Side-chain swaps in a minibinder against YdfZ

This site on YdfZ, a selenium delivery protein from Enterobacteriaceae, poses a problem of mixed chemistry. Its strands and loops set greasy side chains among asparagines, arginines and exposed backbone, and covering a polar group costs energy unless it finds a new partner.

The target sequence: MSPVMRGNPRALAVSLKGENTMMTYDRNRNAITTGSRVMISGTGHTGIIKAIESEGLDAGQIRRGKTVIVEGCEGKFAPVELIRLGMN

The starting binder, a pair of helices: SRLKRQIARLKGLIKKYVALIIKYVLLKNGASGGTAERYMRRMNRYIGKLERAIALLKKKKAELAQ

A model of the two together, with the target as the first chain:
């Protein structure tokens, strides 16, 4: 018996995510996305969000996981450790 | 050594500037009009100071590694 017809409750969300910038929320619950300028609260390093890795994760997992790539900064960061610096 | 003391001072300044930036972000978000604009300008001033301090810290750490 093949499980190939098992429903995929996340199919719509995955297709939207594949073409659009993912949004999550920083330490202060301000929205952040690719292109947002942020500061890493633990180090003070600043940079522009390059990507948010959301594949297979729910919103809470995205916010607390090391899901954010910041241009010019080594490693990945949790949204909850970031501070959005605004458009300036 | 002198270089190690300079690095320690820069780390302290960075922590101070991070705290000030967080403070002014929260104040800006809770204010409107000219008050929010003044907090934003203060925040941007400390971001500039922070960025310069981090750059100098990198330079001092590179000097220490030699």
């Amino acid at each position: 018996m093949s499980p190939v017809m098992r429903g995929n409750p996340r199919a719509l969300a995955v297709s939207l995510k594949g073409e659009n910038t993912m949004m999550t929320y920083d330490r202060n619950r301000n929205a952040i996305t690719t292109g947002s300028r942020v500061m890493i609260s633990g180090t003070g390093h600043t940079g522009i969000i390059k990507a948010i890795e959301s594949e297979g994760l729910d919103a809470g997992q995205i916010r607390r996981g090391k899901t954010v790539i910041v241009e010019g900064c080594e490693g990945k960061f949790a949204p909850v450790e970031l501070i959005r610096l605004g458009m300036n | 050594s002198r270089l190690k003391r300079q690095i320690a001072r820069l780390k302290g300044l960075i922590k101070k500037y991070v705290a000030l930036i967080i403070k002014y972000v929260l104040l800006k978000n809770g204010a409107s009009g000219g008050t929010a604009e003044r907090y934003m300008r203060r925040m941007n001033r400390y971001i500039g100071k922070l960025e310069r301090a981090i750059a100098l810290l990198k330079k001092k750490k590179a000097e220490l590694a030699q």

Structures and outcomes alike were computed, not measured, so every binding effect is a prediction. Each variant was made from, and compared with, the best design so far. Residues are the binder's unless assigned to the target.

The first variant combined Gly12Ala, at a position without steady target contact, with Ile54Gln, where isoleucine had rested on target Gly44 and His45. The predicted binding verdict was favorable, and both swaps were kept. Gln54 hydrogen-bonded to the backbone of target Thr43 and Gly44, plausibly satisfying exposed polar groups. Ala12 stayed out of the interface but may have steadied its helix.

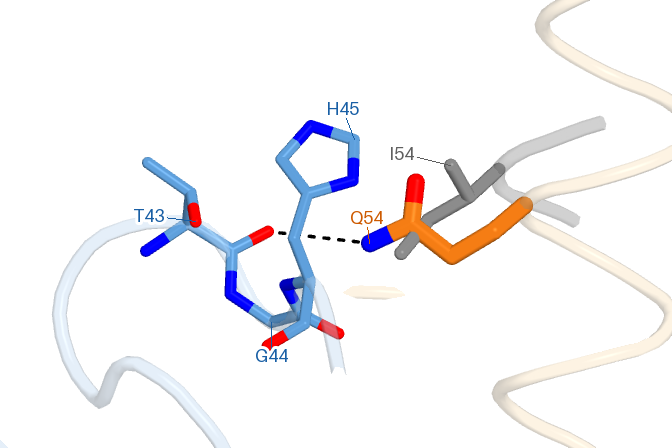
Ile54Gln beside target Thr43, Gly44 and His45, with the old side chain gray, the new one orange and target residues blue. Throughout, dashed lines are the polar contacts of just the one model drawn; the text counts only contacts that most of the models share.

Ile14Val and Val25Phe changed residues that had, respectively, grazed target Thr43 and packed against target Ile83. Predicted affinity decreased sharply. Val14 still grazed its neighbor, while Phe25 lay against target Asn28 and Ile83, and Leu26 lost its contact with that asparagine. The ring may have been too bulky.

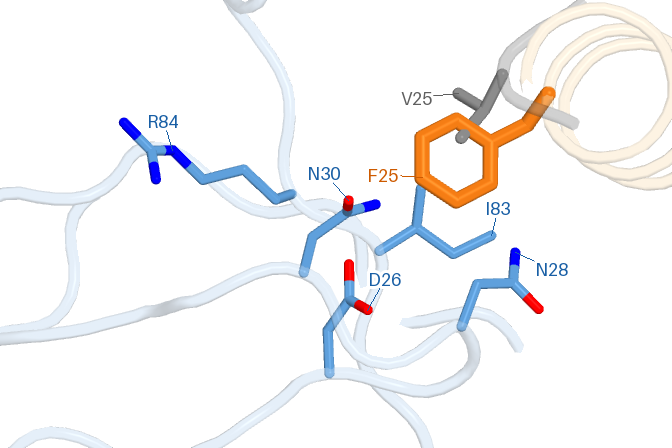
Val25Phe near target Asn28, Asn30 and Ile83.

Val25Ala shortened the same valine, while Leu50Arg replaced a leucine lying on target Met39 and Gly44. Modeled binding was roughly preserved, and neither swap was kept. Arg50 and Lys28 bonded to the backbone of target Gly44 and Leu85, respectively. These gains perhaps offset losses that included Glu51's salt bridge to target Arg37 and hydrogen bond to target Thr46.

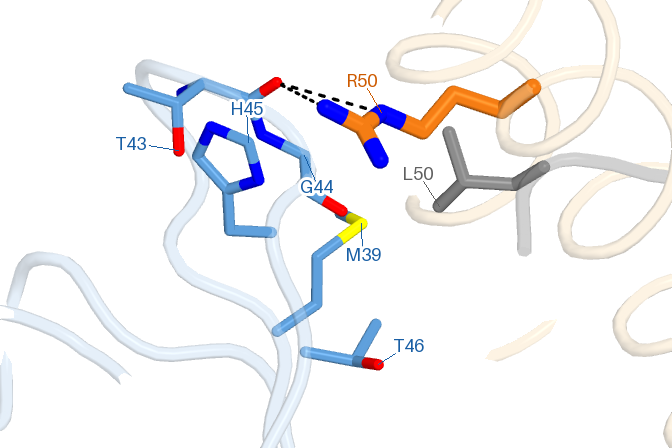
Leu50Arg near target Met39 and Gly44.

Next, Val25Glu put an acid beside target Ile83, and Glu51Ala removed the partner of target Arg37 and Thr46. The pair was predicted to leave a far poorer binder. Glu25 hydrogen-bonded to target Asn28 and Asn30 but sat near target Asp26, and Ala51 made no lasting contact. Charge repulsion and the lost salt bridge could each have contributed.

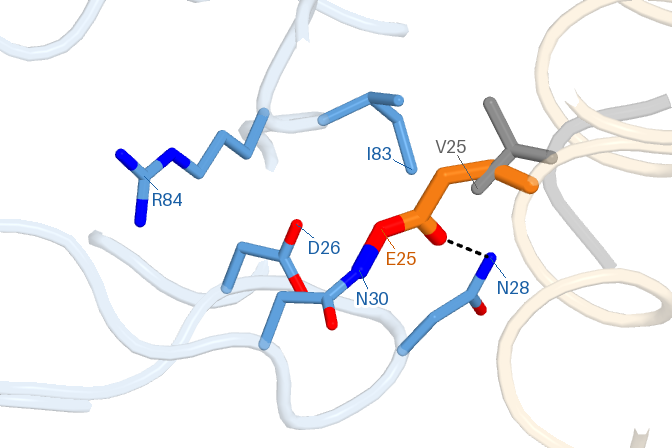
Val25Glu near target Asp26, Asn28 and Asn30.

Ile21Trp and Ile22Gln replaced two isoleucines on target Met39, the second of which also touched target Ile83. With these swaps, computed binding went down steeply. No reliable bound arrangement emerged, so contacts could not explain the drop, though extra bulk or polarity may have spoiled a greasy patch.

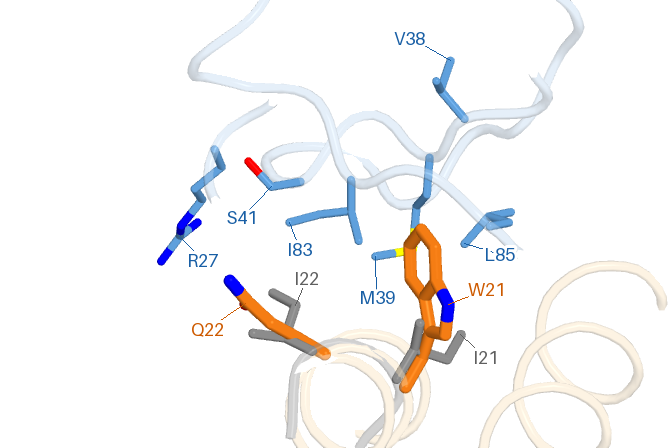
Ile21Trp and Ile22Gln, overlaid on the earlier design's pose, near target Met39 and Ile83.

Leu26Ile and Leu50Phe altered one leucine touching target Asn28 and another touching target Met39 and Gly44. The predicted verdict was strongly unfavorable. The binder again could not be placed with confidence. Since both swaps remained hydrophobic, shape was a possible cause.

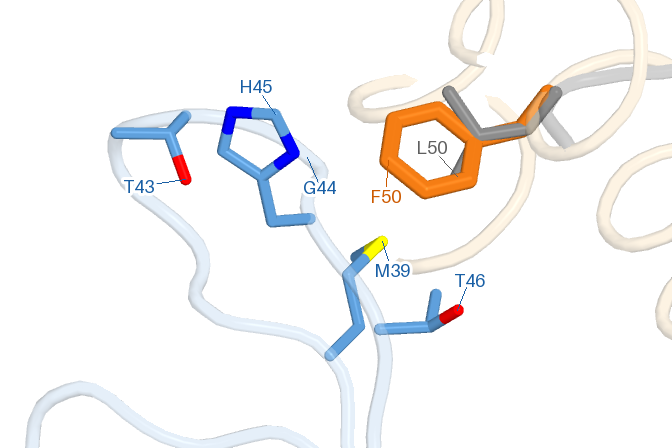
Leu50Phe, overlaid on the earlier design's pose, near target Met39 and Gly44.

Met43Phe replaced a methionine that brushed target Gly86, and Leu50Asn replaced the leucine on target Met39 and Gly44. Predicted affinity increased, making this the best design so far. Phe43 packed against target Ile83, Asn50 bonded to the backbone of target Gly44, and Ile22 reached target Arg27, although Val25 and Leu26 lost their packing. Glycine leaves its backbone accessible, which may have suited the amide, but either swap could have supplied the gain.

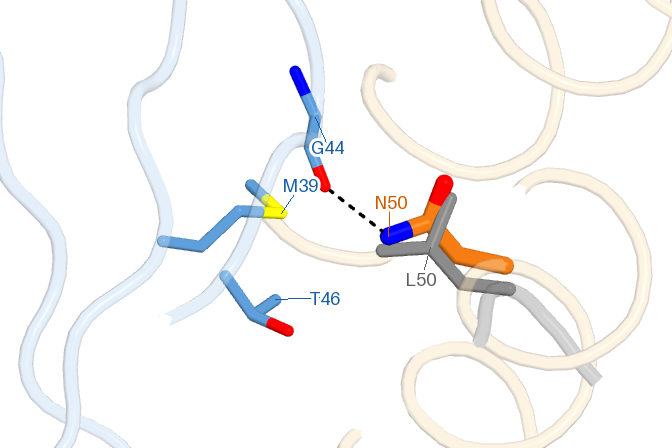
Leu50Asn near target Met39, Gly44 and Thr46.

Val25Asn changed a valine that now only skimmed target Asn28, while Phe43Met took the ring off target Ile83. Modeled binding improved, and both swaps were carried forward. Asn25 hydrogen-bonded to target Asn28, Asn30 and the backbone of target Arg84, and packed against target Ile83. Val18 reached target Ser41, while Leu26 and the backbone of Ile22 engaged target Asn28. Because Met43 had no steady contact, the likelier contributor was Asn25, whose amide can donate and accept hydrogen bonds without adding charge.

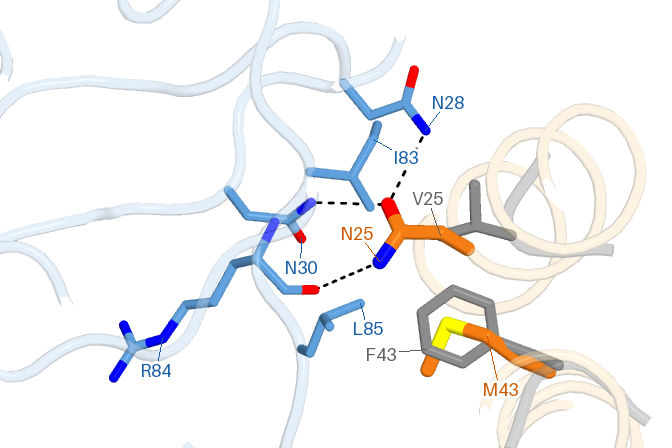
Val25Asn and Phe43Met near target Asn28, Asn30, Ile83 and Arg84.

Val18Asn replaced the valine on target Met39 and Ser41, and Ile22Met the isoleucine on target Arg27 and Ile83. Together they were predicted to make a much poorer binder. With no dependable pose, the cause stayed uncertain, though both swaps removed compact, branched hydrophobic side chains.

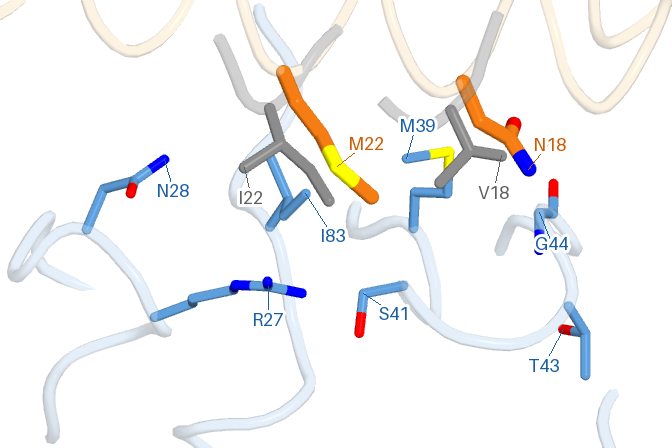
Ile22Met and Val18Asn near target Arg27, Met39, Ser41 and Ile83.

Asn25Val removed the amide bonded to target Asn28, Asn30 and Arg84, and Ile47Ala trimmed the residue covering target Leu85. Computed binding went far down. Val25 offered only packing, Ala47 scarcely reached the leucine, and Val18 and Ile22 lost contacts. Missing hydrogen bonds and reduced burial may both have mattered.

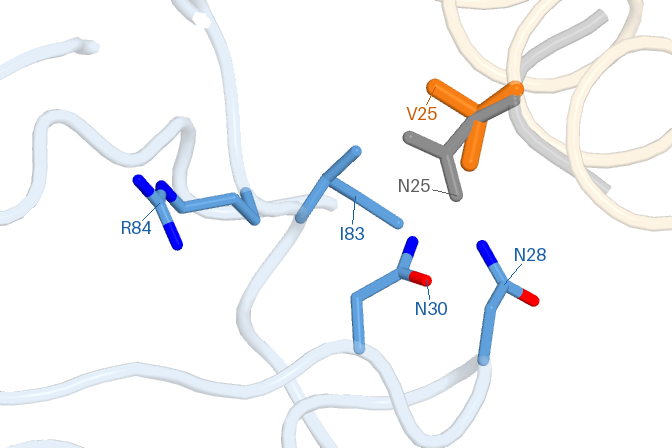
Asn25Val near target Asn28, Asn30, Ile83 and Arg84.

Leu26Phe enlarged the residue on target Asn28, while Glu51Lys reversed a charge that by now only grazed target Arg37. The predicted verdict was unfavorable. The binder shifted, Phe26 held no steady contact, and Lys51 merely brushed target Thr46. The shift may have cost Ile22 its hold on target Arg27 and Asn28.

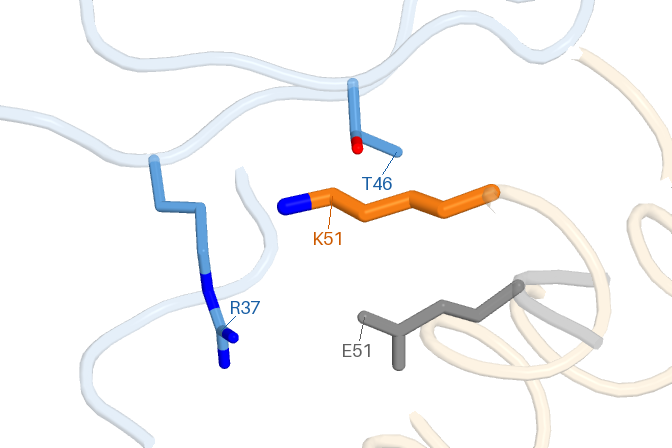
Glu51Lys near target Arg37 and Thr46.

Val18Thr added a hydroxyl beside target Met39 and Ser41, and Asn25Val again removed the partner of target Asn28, Asn30 and Arg84. Predicted affinity decreased greatly. Thr18 touched target Met39 and Gly44, while Val25 kept only target Ile83. Two large losses sharing Asn25Val suggested that the amide mattered, although neither isolated it.

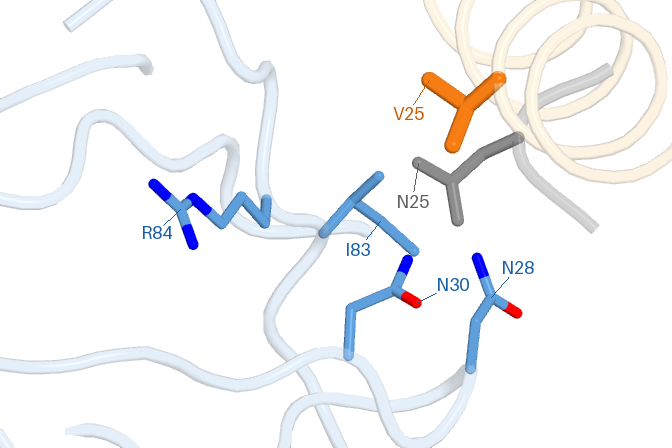
Asn25Val beside target Asn28, Asn30 and Ile83.

Asn50Leu and Gln54Asn changed the residues bonded to the backbone of target Gly44 and Thr43, respectively. Modeled binding was essentially preserved, and the best design so far stood. Leu50 packed against target Met39 and Gly44, while Asn54 took over the bond to that glycine. Apparently one backbone-binding amide could serve here.

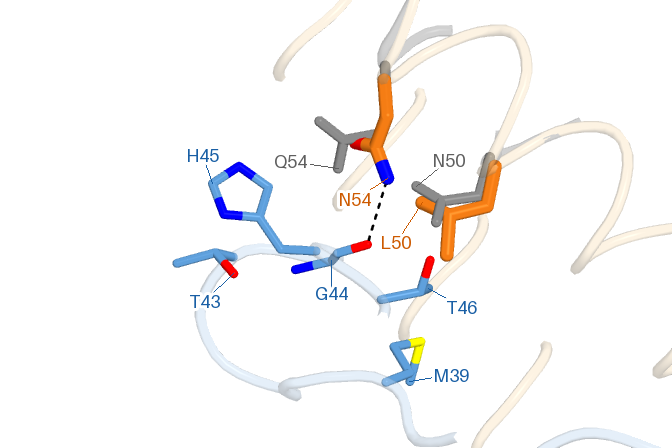
Asn50Leu and Gln54Asn near target Met39, Thr43 and Gly44.

Val18Gln lengthened the residue on target Met39 and Ser41, and Asn29Tyr replaced an amide bonded to target Asn30 and the backbone of target Asn28. The result was predicted to be a far weaker binder. Gln18 gained contacts, including a bond to the backbone of target Gly42, but Tyr29 only skimmed the surface. The additions probably could not repay the lost bonds or the cost of burying a polar group.

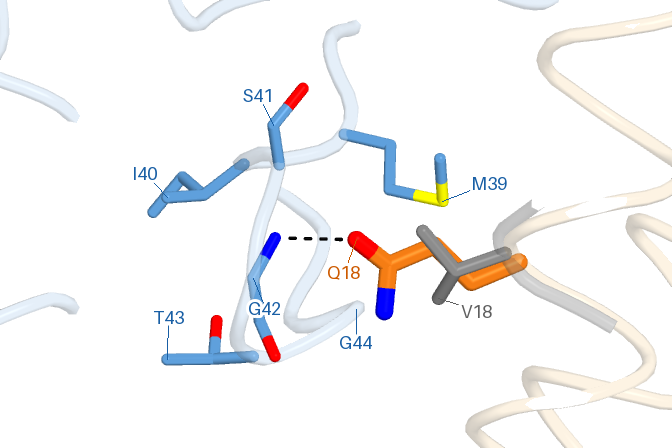
Val18Gln near target Met39, Ser41 and Gly42.

Leu26Asp and Glu51Asp replaced the leucine on target Asn28 and the glutamate grazing target Arg37. Computed binding fell steeply. Asp26 hydrogen-bonded to that asparagine and Asp51 formed a salt bridge with that arginine, yet Val18 and Ile22 lost contacts. Aspartate is a poor helix former, which may have outweighed the new bonds.

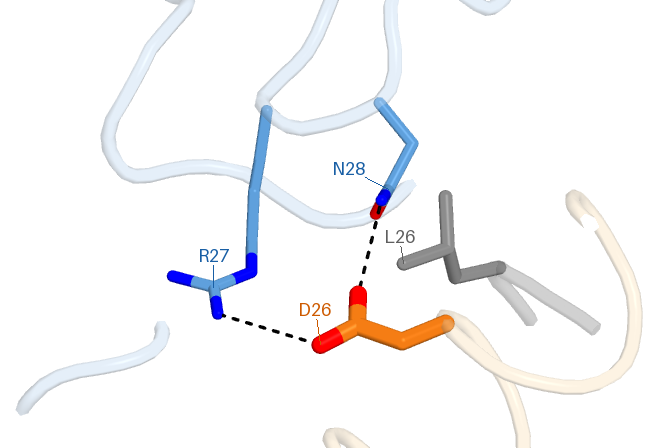
Leu26Asp near target Arg27 and Asn28.

Gln54Asn shortened the amide bonded to the backbone of target Thr43, and Leu57Ala trimmed a residue without steady target contact. The predicted verdict was about neutral, and neither swap was adopted. Asn54 bonded to the backbone of target Gly44 instead, seemingly an even trade, and Ala57 stayed clear.

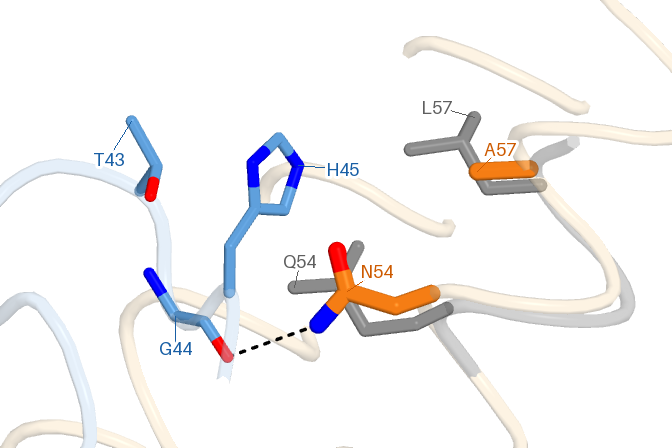
Gln54Asn and Leu57Ala with target Thr43, Gly44 and His45.

Leu26Glu and Ile47Val changed the residues resting on target Asn28 and Leu85, respectively. Predicted affinity decreased. Val47 kept its contact, but Glu26 only brushed target Arg27 and Asn28, and Asn25 lost its bond to target Asn30. Leu26 may have helped seat the neighboring hydrogen bonds.

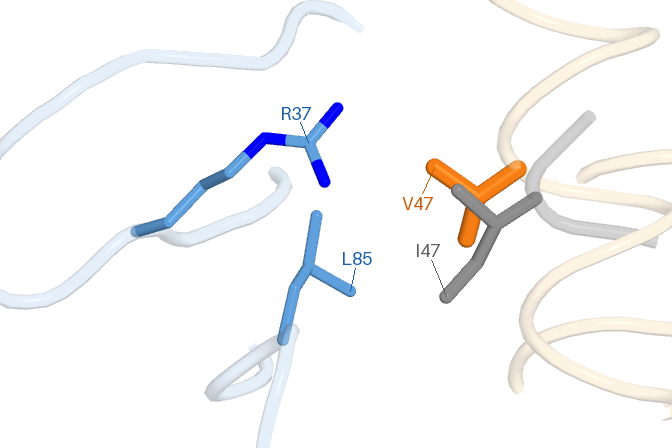
Ile47Val near target Arg37 and Leu85.

The best design overall was the eighth variant, which carried Gly12Ala, Val25Asn, Leu50Asn and Ile54Gln and was predicted to bind far better than the start.

Its sequence: SRLKRQIARLKALIKKYVALIIKYNLLKNGASGGTAERYMRRMNRYIGKNERAQALLKKKKAELAQ

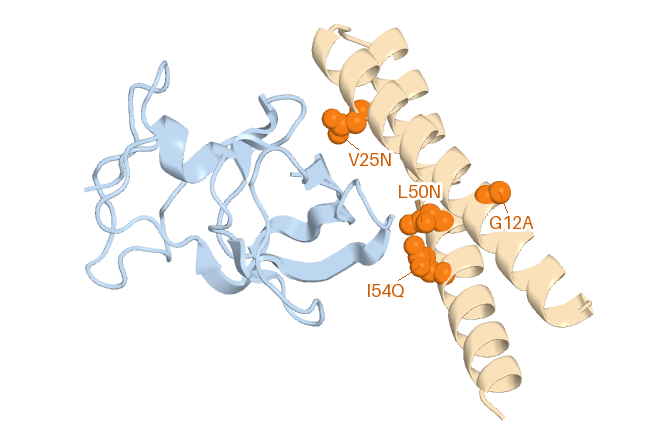
The final complex, with the target pale blue, the binder pale orange and side chains that differ from the start as orange spheres.

For this target, the predictions favored branched hydrophobic side chains flanked by neutral amides, with the caution that every swap came in a pair. Val18 and Ile21 covered target Met39, Ile22 met target Arg27 and Ile83, Leu26 rested on target Asn28, and Ile47 covered target Leu85. Asn25 and Asn29 supplied hydrogen bonds to target Asn28 and Asn30. The target backbone at Thr43 and Gly44 was more forgiving, accepting either amide at binder position 54 and asparagine or leucine at 50. The predictions argued against variants with aromatic rings at binder positions 21, 25, 26, 29 or 50, polar residues at 18 or 22, acids at 25 or 26, or a smaller residue at 47. Every variant replacing Glu51 also fared worse, and extra polar bonds alone did not ensure better predicted binding.